# Side-chain replacements in a minibinder for Mediator subunit 18

The target was Mediator of RNA polymerase II transcription subunit 18, from Rachicladosporium.

Target sequence: MHEVALFSQVAQARHDRLLQTLSGVVGAQPTAYTHQHVLVNKDKLVHDLHRAVSLQQDASTATGPWQARIASLPEPGSSEAIFSQVNELSSINNGDYENDKVVGHHYTDGHRFVNGNVIITIYRIFATNTLLPSTSEILLLSPPCNASQLGHLDPSGAYVIEAIVRIENGTDLKFADLARKELFAFCRDYLQGLITFQVPDRFAMDTRVKGA

Starting binder: MEELREIKRELRKAEELLKQKTPESIEEFLEIHNRELRKFDRLERRYLEGAKGDPRKRAKVIRILRRYYRLFAKNSKKLRKLIKSGVKYERRSQ

Backbone model:
């Protein structure tokens, strides 16, 4: 599977108004979500192990199963949008990650809009100062620490905006071109004057920017 | 049915607010539009559940719901046109 993506951001003070305006322009309500992420180095790729959680003042609980997302380094040769190969696993087998190193642990909290094949997520990343869990602990982890132990990764509180189109057969250039056209029609034409989307440095995608 | 008529009435009020073309009127538009959209989503679930197992009733429910989807879409298109034309939609302190 492949993804075509564009990125933006919004200041914390403008976030709630942006959500309201997007709901008005799209004609649909967003879906709120919170995910826990454990990043693992495996086979020279970063595997994003993630699950849905509910964060509360004194506790948090898992509300969904562990899933995996494995994104390759974005493809060179496209300056107009990020184009990446992505593998997703809807479940994780016991022991699949026992011998692999955890390299990150964070939470995403945000909202998702869908318009046609375009998925827009608006979210913040929260991190903790606690030690990284071992891979042997991943499937045995208690629900994450409570919300009071988390801090914003970006101290300004700004939100990341990601817009993606997913392509089952991204090696077929016709499907990749259609996906890029749909993404641009929505992001650069339909949302003109509301959000200005950008293409980040593709090497920064491995450490700073996440797909939807 | 009375709940759907109330939604239609509120959406007409929201449409009139878009004619004022000010950040304040757009803010009030969004409050009405999004509130009514939440009400409509709850009603849609109830009406479809009430038609469960009855294909004729389900088809009738879907036709009614489509009329209201079109009202929301009309207002969404009007808002998009205002924003695209450069009308201010956020207060000055943005």
């Amino acid at each position: 599977m492949h993804e075509v993506a564009l990125f933006s951001q919004v200041a914390q003070a403008r976030h709630d108004r942006l959500l309201q305006t997007l709901s008005g322009v799209v004609g649909a309500q967003p879906t709120a979500y919170t995910h826990q992420h454990v990043l693992v180095n495996k086979d020279k790729l970063v595997h994003d192990l993630h699950r849905a959680v509910s964060l509360q003042q004194d506790a948090s609980t898992a509300t969904g199963p562990w899933q995996a997302r494995i994104a390759s380094l974005p493809e060179p040769g496209s300056s107009e949008a990020i184009f990446s190969q992505v593998n997703e696993l809807s479940s994780i087998n016991n022991g699949d990650y026992e011998n692999d190193k955890v390299v990150g642990h964070h939470y995403t909290d945000g909202h998702r809009f869908v318009n046609g094949n375009v998925i827009i997520t608006i979210y913040r990343i929260f991190a903790t100062n606690t030690l990284l869990p071992s891979t042997s602990e991943i499937l045995l982890l208690s629900p994450p620490c409570n919300a009071s132990q988390l801090g914003h990764l970006d101290p300004s509180g700004a939100y990341v905006i990601e817009a993606i189109v997913r392509i089952e057969n991204g090696t077929d250039l016709k499907f990749a071109d259609l996906a890029r056209k749909e993404l641009f029609a929505f992001c650069r034409d339909y949302l003109q004057g509301l959000i200005t989307f950008q293409v980040p440095d593709r090497f920064a995608m491995d450490t700073r920017v996440k797909g939807a | 049915m009375e709940e759907l008529r109330e939604i239609k009435r509120e959406l007409r009020k929201a449409e009139e607010l878009l004619k004022q073309k000010t950040p304040e009127s757009i803010e009030e538009f969004l409050e009405i539009h999004n509130r009514e959209l939440r009400k409509f989503d709850r009603l849609e679930r109830r009406y479809l559940e009430g038609a469960k197992g009855d294909p004729r009733k389900r088809a009738k429910v879907i036709r009614i719901l489509r009329r209201y989807y079109r009202l929301f879409a009309k207002n969404s298109k009007k808002l998009r046109k205002l924003i695209k034309s450069g009308v201010k939609y956020e207060r000055r302190s943005q």

All structures and binding outcomes here are computed predictions, and none came from an assay.

## The binder's second helix near target R17

The first mutant carried P23I. Binder P23, in the second helix, only grazed target R17. The modelled interaction got weaker than that of the starting design, which remained the baseline. The mutant had no reliably predicted placement on the target. So faint a contact hardly explains the loss, though proline restricts the backbone and may have helped shape the helix.

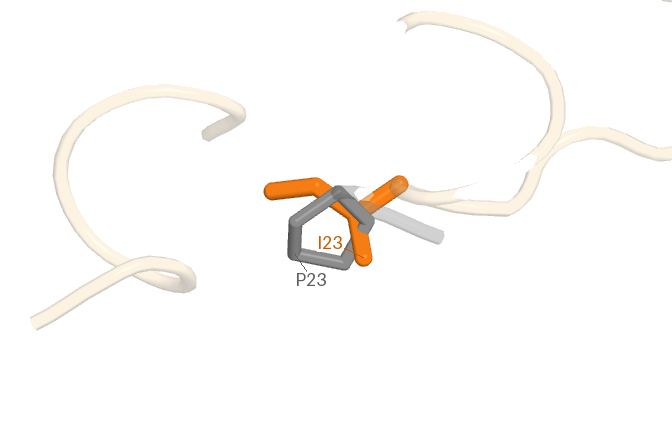
P23I, with no target residue near enough to draw; in the close-ups the old side chain is gray, the new one orange and target residues blue. In every panel, a dashed line is a polar contact in that particular model; the description keeps to bonds found in a majority of the models.

## The face of the third helix

K84D reversed the charge of a binder lysine that formed a salt bridge with target D189 and lay against target Q192. The modelled interface deteriorated sharply, and no dependable complex emerged. Aspartate probably both broke the ion pair and brought a second negative charge close to D189.

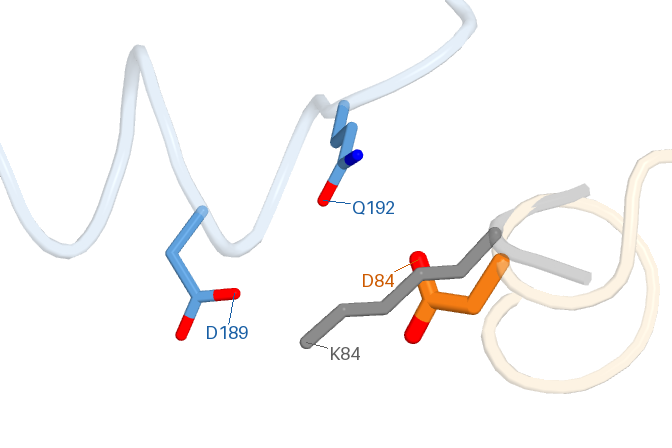
K84D laid onto the baseline pose, with target D189 and Q192.

K84R kept the positive charge of the same lysine, the partner of target D189 and Q192. By the model, this mutant was less likely to bind than the baseline, though the drop was smaller than with aspartate. Its position on the target was uncertain. Charge alone was apparently not enough, and arginine's broad, flat tip may have fitted less well than lysine's compact amine.

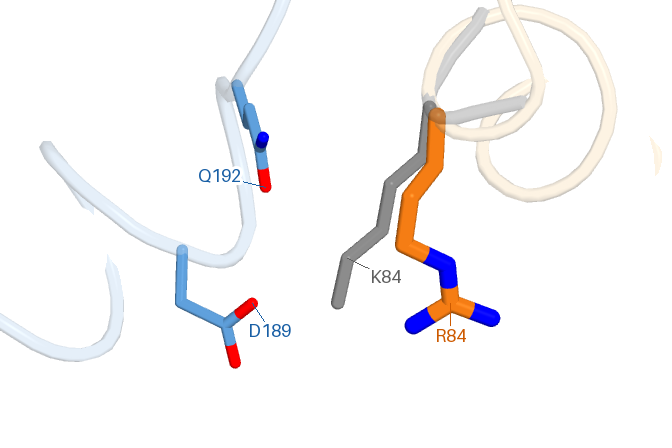
K84R laid onto the baseline pose, with target D189 and Q192.

Next came I83Q, at a binder isoleucine resting on G193 and L194 in a target loop. The modelled interaction got much weaker, leaving no trustworthy arrangement of the two chains. A polar amide is costly to bury without hydrogen-bond partners, which likely made glutamine a poor match for this patch.

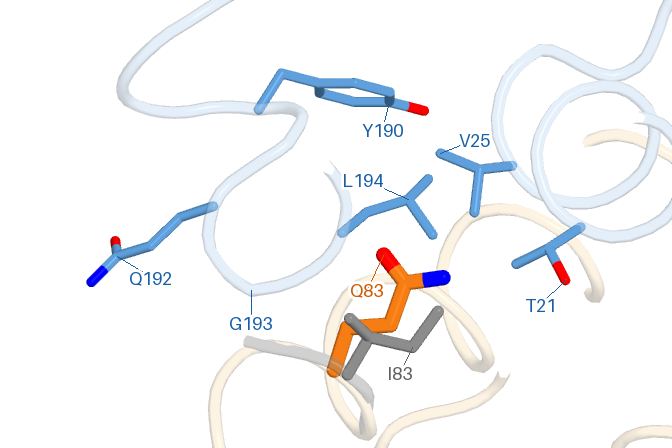
I83Q laid onto the baseline pose, among target T21, V25, Y190, Q192, G193 and L194.

L79N changed the binder leucine that covered G24 and V25 on a target helix. Binding became far less likely, by the model, which could not settle on a complex. Glycine leaves the helix surface exposed and valine adds a nonpolar ridge beside it. The shorter, polar asparagine presumably covered that surface poorly. The starting design was still the baseline.

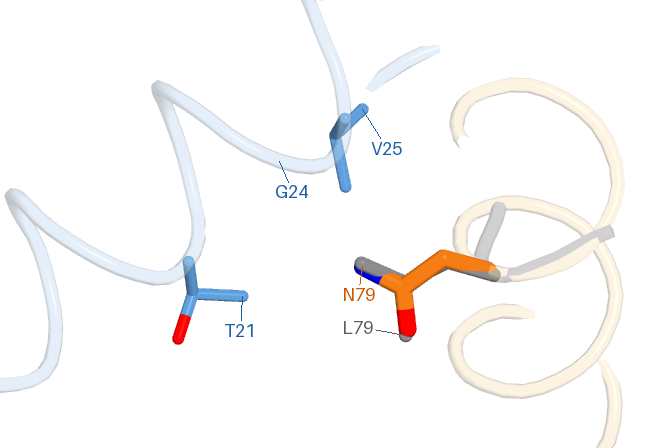
L79N laid onto the baseline pose, with target T21, G24 and V25.

## Contacts across both helices and the tail

The mutant I26L/L37F combined two replacements in the binder's second helix. I26 had brushed target R17, while L37 had sat against target A28 and Q29. The modelled interface deteriorated greatly, and the binder's placement became unreliable. Both replacements preserved hydrophobic character, so altered shape was a plausible cause, but this mutant could not show which mattered more.

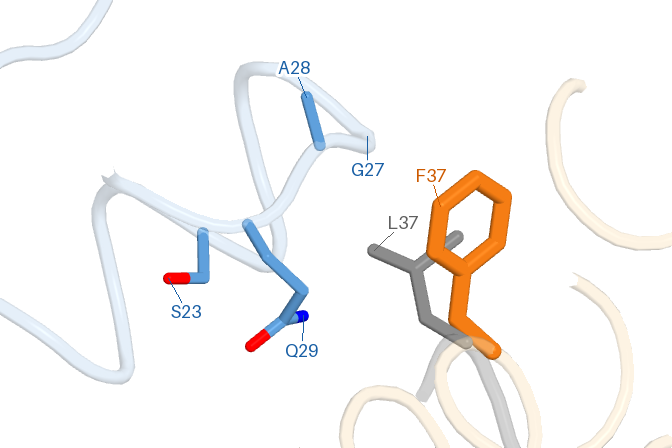
The L37F replacement of I26L/L37F, with target S23, G27, A28 and Q29.

P23L/R80D paired the binder proline at the fringe of target R17 with the third-helix arginine lying along target V25 and Y190. The modelled interaction got weaker, with no well-defined binding geometry. Aspartate lacks arginine's long hydrocarbon stem and carries the opposite charge. However, replacing the proline had already been unfavorable in P23I, so either change could have been responsible.

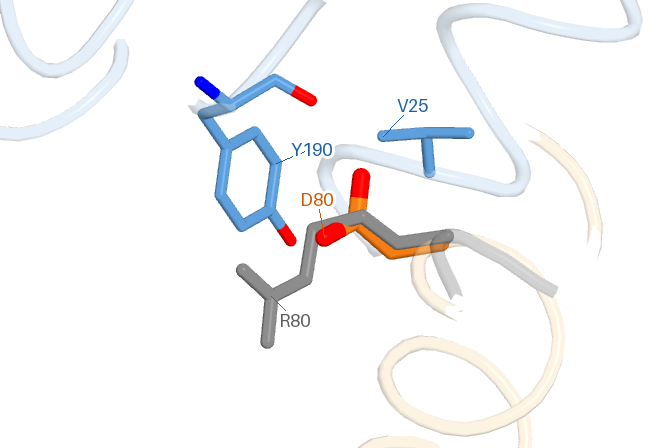
The R80D replacement of P23L/R80D laid onto the baseline pose, with target V25 and Y190.

In L37F/E90K, the binder leucine beside target A28 and Q29 was replaced together with a glutamate in the binder's tail loop. That glutamate had formed a salt bridge with target R14 and leaned on target R17. The pair made binding much less likely, by the model, and yielded no credible complex. A lysine facing two arginines would be expected to repel them, although its effect could not be separated from that of L37F.

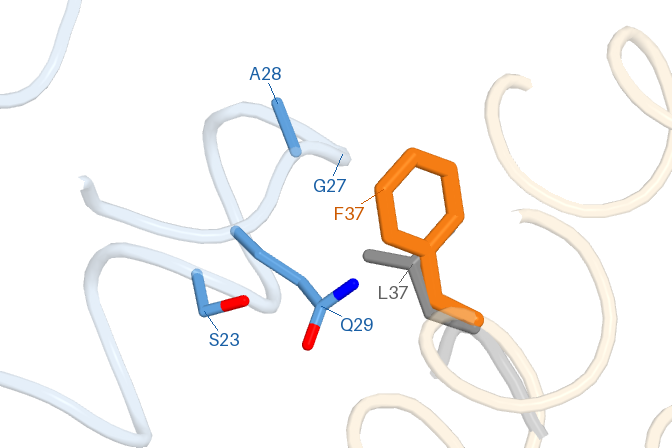
The L37F replacement of L37F/E90K laid onto the baseline pose, with target S23, G27, A28 and Q29.

R80Y changed only the binder arginine that contacted target V25 and Y190. A large deterioration of the modelled interface followed, and the docking was again uncertain. With the aspartate mutant, this suggested that the site suited a long, flexible, positive side chain, whose reach neither a short acid nor a rigid ring could reproduce. None of these replacements was kept.

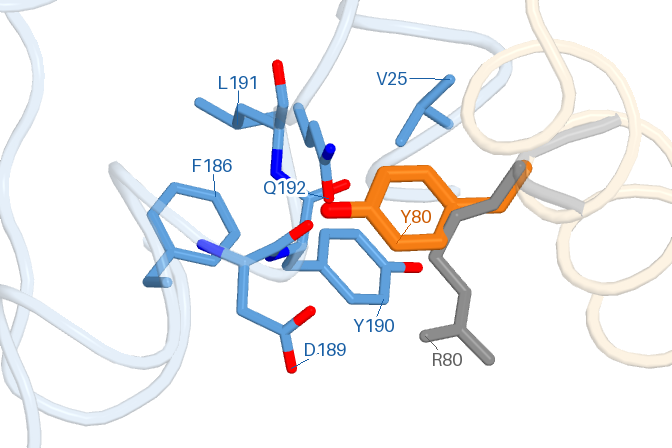
R80Y laid onto the baseline pose, with target V25, F186, D189, Y190, L191 and Q192.

## Positions away from the contact surface

Q94D altered the binder's last residue, which had no persistent contact with the target. The modelled interaction was essentially unchanged, and the baseline stayed as it was. The aspartate found no lasting partner either, as might be expected at a loose chain end.

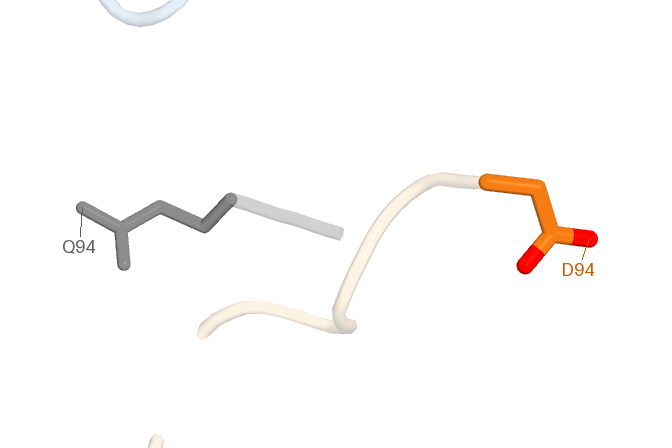
Q94D with the old binder laid onto the new pose, and no target residue near enough to draw.

G50E replaced a glycine in the binder's second helix that also stood clear of the target. The modelled interaction got stronger, and this mutant became the baseline. E50 made no stable target contact itself. Elsewhere, binder H33, S76 and R80 gained hydrogen bonds to the backbone of target S23, G27 and V25, respectively, while binder I83 lost contact with target G193. Glutamate favors a helix more than glycine does, so it may have steadied the binder, but the contacts offered no direct explanation.

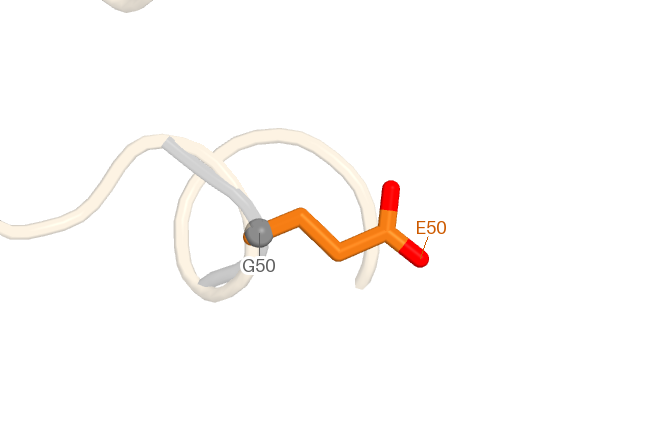
G50E with the old binder laid onto the new pose, and no target residue near enough to draw.

## Around target G24 and G27

L37F was then made alone on the G50E baseline, where binder L37 touched target G27, A28 and Q29. The modelled interface deteriorated, and the replacement was dropped. Phenylalanine reached the same three residues. Binder Y89 gained a hydrogen bond to the backbone of target L191, but binder R38 lost target Q29 and binder I83 lost target Q192. The larger ring seemingly shifted the binder without finding any new partner of its own, which could also have contributed to the losses in both earlier L37F mutants.

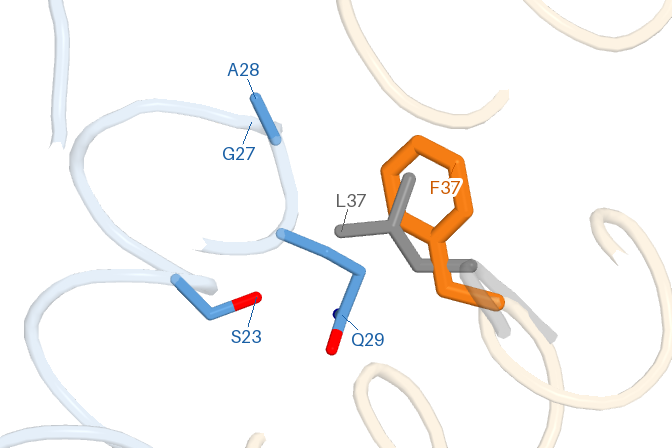
L37F on the G50E baseline, with target S23, G27, A28 and Q29.

H33F replaced a second-helix histidine of the binder that hydrogen-bonded to the backbone of target S23 and lay over target G24. By the model, the mutant was far more likely to bind, and it became the baseline, with G50E retained.

F33 gave up the hydrogen bond but covered both target G24 and G27. Binder S76 gained a hydrogen bond to the backbone of target V25, binder R80 gained one to target N115, and binder K84 met target Y190. Binder I83 lost contact with target Q192. Since glycines have no side chains to get in the way, a flat nonpolar ring could probably lie close to them, and burying that surface seemed to outweigh the lost polar contact.

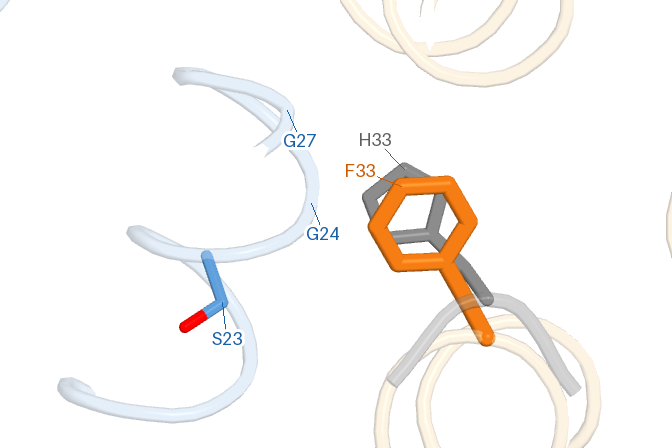
H33F, with target S23, G24 and G27.

## The tail loop and the neighborhood of target Q20 and T21

K88Y/Y89D changed adjacent residues in the binder's tail. K88 had lacked a lasting target contact, while Y89 had rested on target T21 and L194. The modelled interface improved, and both replacements joined G50E and H33F in the baseline.

Y88 now lay against target L194, and D89 against target G193. Binder E90 gained contacts with target R17 and T21, including a hydrogen bond to T21. Three contacts disappeared: binder E27 with target R17, binder K84 with target Y190, and the hydrogen bond from binder S76 to the backbone of target G27. The tail apparently rearranged, keeping a tyrosine on L194 while trading positive charge for negative near the target's arginines. Neither replacement was tested alone, so the gain belonged to the pair.

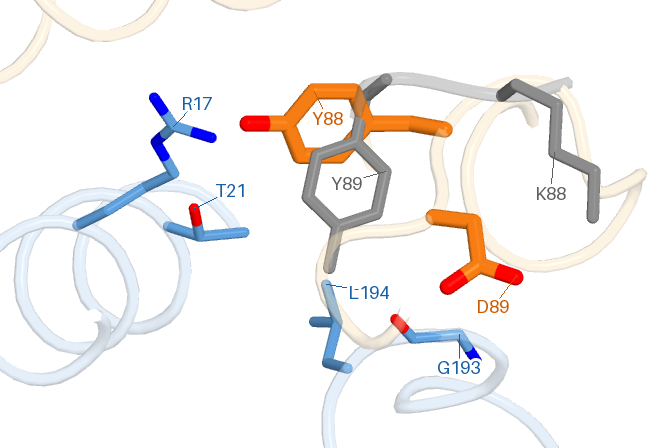
K88Y/Y89D with the old binder laid onto the new pose, and target R17, T21, G193 and L194.

N34E replaced the second-helix asparagine of the binder that touched target Q20 and hydrogen-bonded to its backbone. The modelled interaction got far weaker, so the baseline was retained. No convincing complex was predicted. Asparagine's amide can donate a hydrogen bond to a backbone carbonyl, whereas charged glutamate cannot, and its extra length may have worsened the fit.

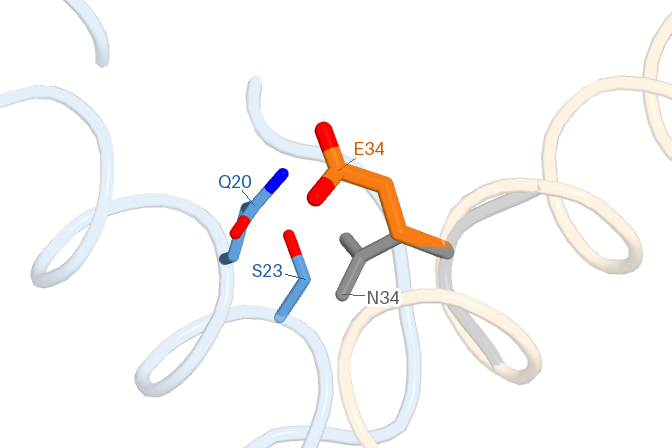
N34E laid onto the baseline pose, with target Q20 and S23.

## What the target favors

The best design overall carried H33F/G50E/K88Y/Y89D. Its modelled interaction was much stronger than that of the starting design, and its interface was predicted with confidence.

Final binder: MEELREIKRELRKAEELLKQKTPESIEEFLEIFNRELRKFDRLERRYLEEAKGDPRKRAKVIRILRRYYRLFAKNSKKLRKLIKSGVYDERRSQ

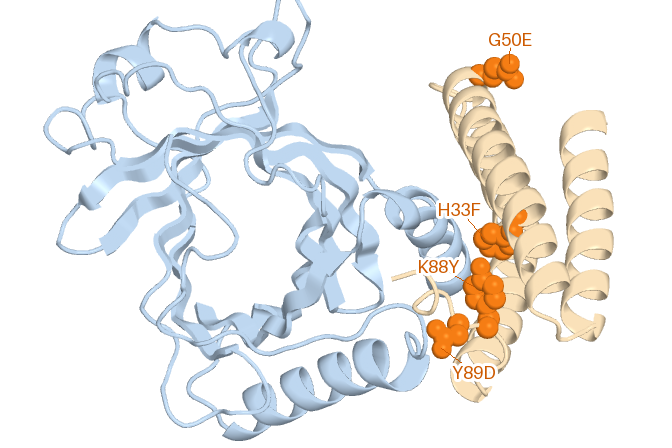
The whole final complex, with the target pale blue, the binder pale orange and the side chains that differ from the start as orange spheres.

The predictions favor nonpolar cover over the target stretch from T21 to Q29. On the binder, that means a flat ring at position 33 over target G24 and G27, leucine at 79 against target G24 and V25, and leucine rather than phenylalanine at 37. Binder position 83 likewise favors a hydrophobic side chain, which in the final design met target Y190 and Q192.

Around that core, the predictions favor specific polar side chains on the binder: asparagine at 34 for the backbone of target Q20, arginine at 80 for target V25, Y190 and N115, and lysine at 84 beside target D189. Binder S76, never varied, added hydrogen bonds to the backbone of target G24 and V25. In the tail, the favored arrangement has Y88 and D89 together on target L194 and G193, with binder E90 beside target R17 and T21. Away from the contact surface, the model prefers binder E50 to glycine and P23 to isoleucine.

The predictions argue against polar replacements at binder positions 79 and 83, acids at 34 and 84, arginine at 84, tyrosine at 80 and extra bulk at 37. An acid at 80 and a lysine at 90 also look unfavorable, though each was seen only alongside another replacement.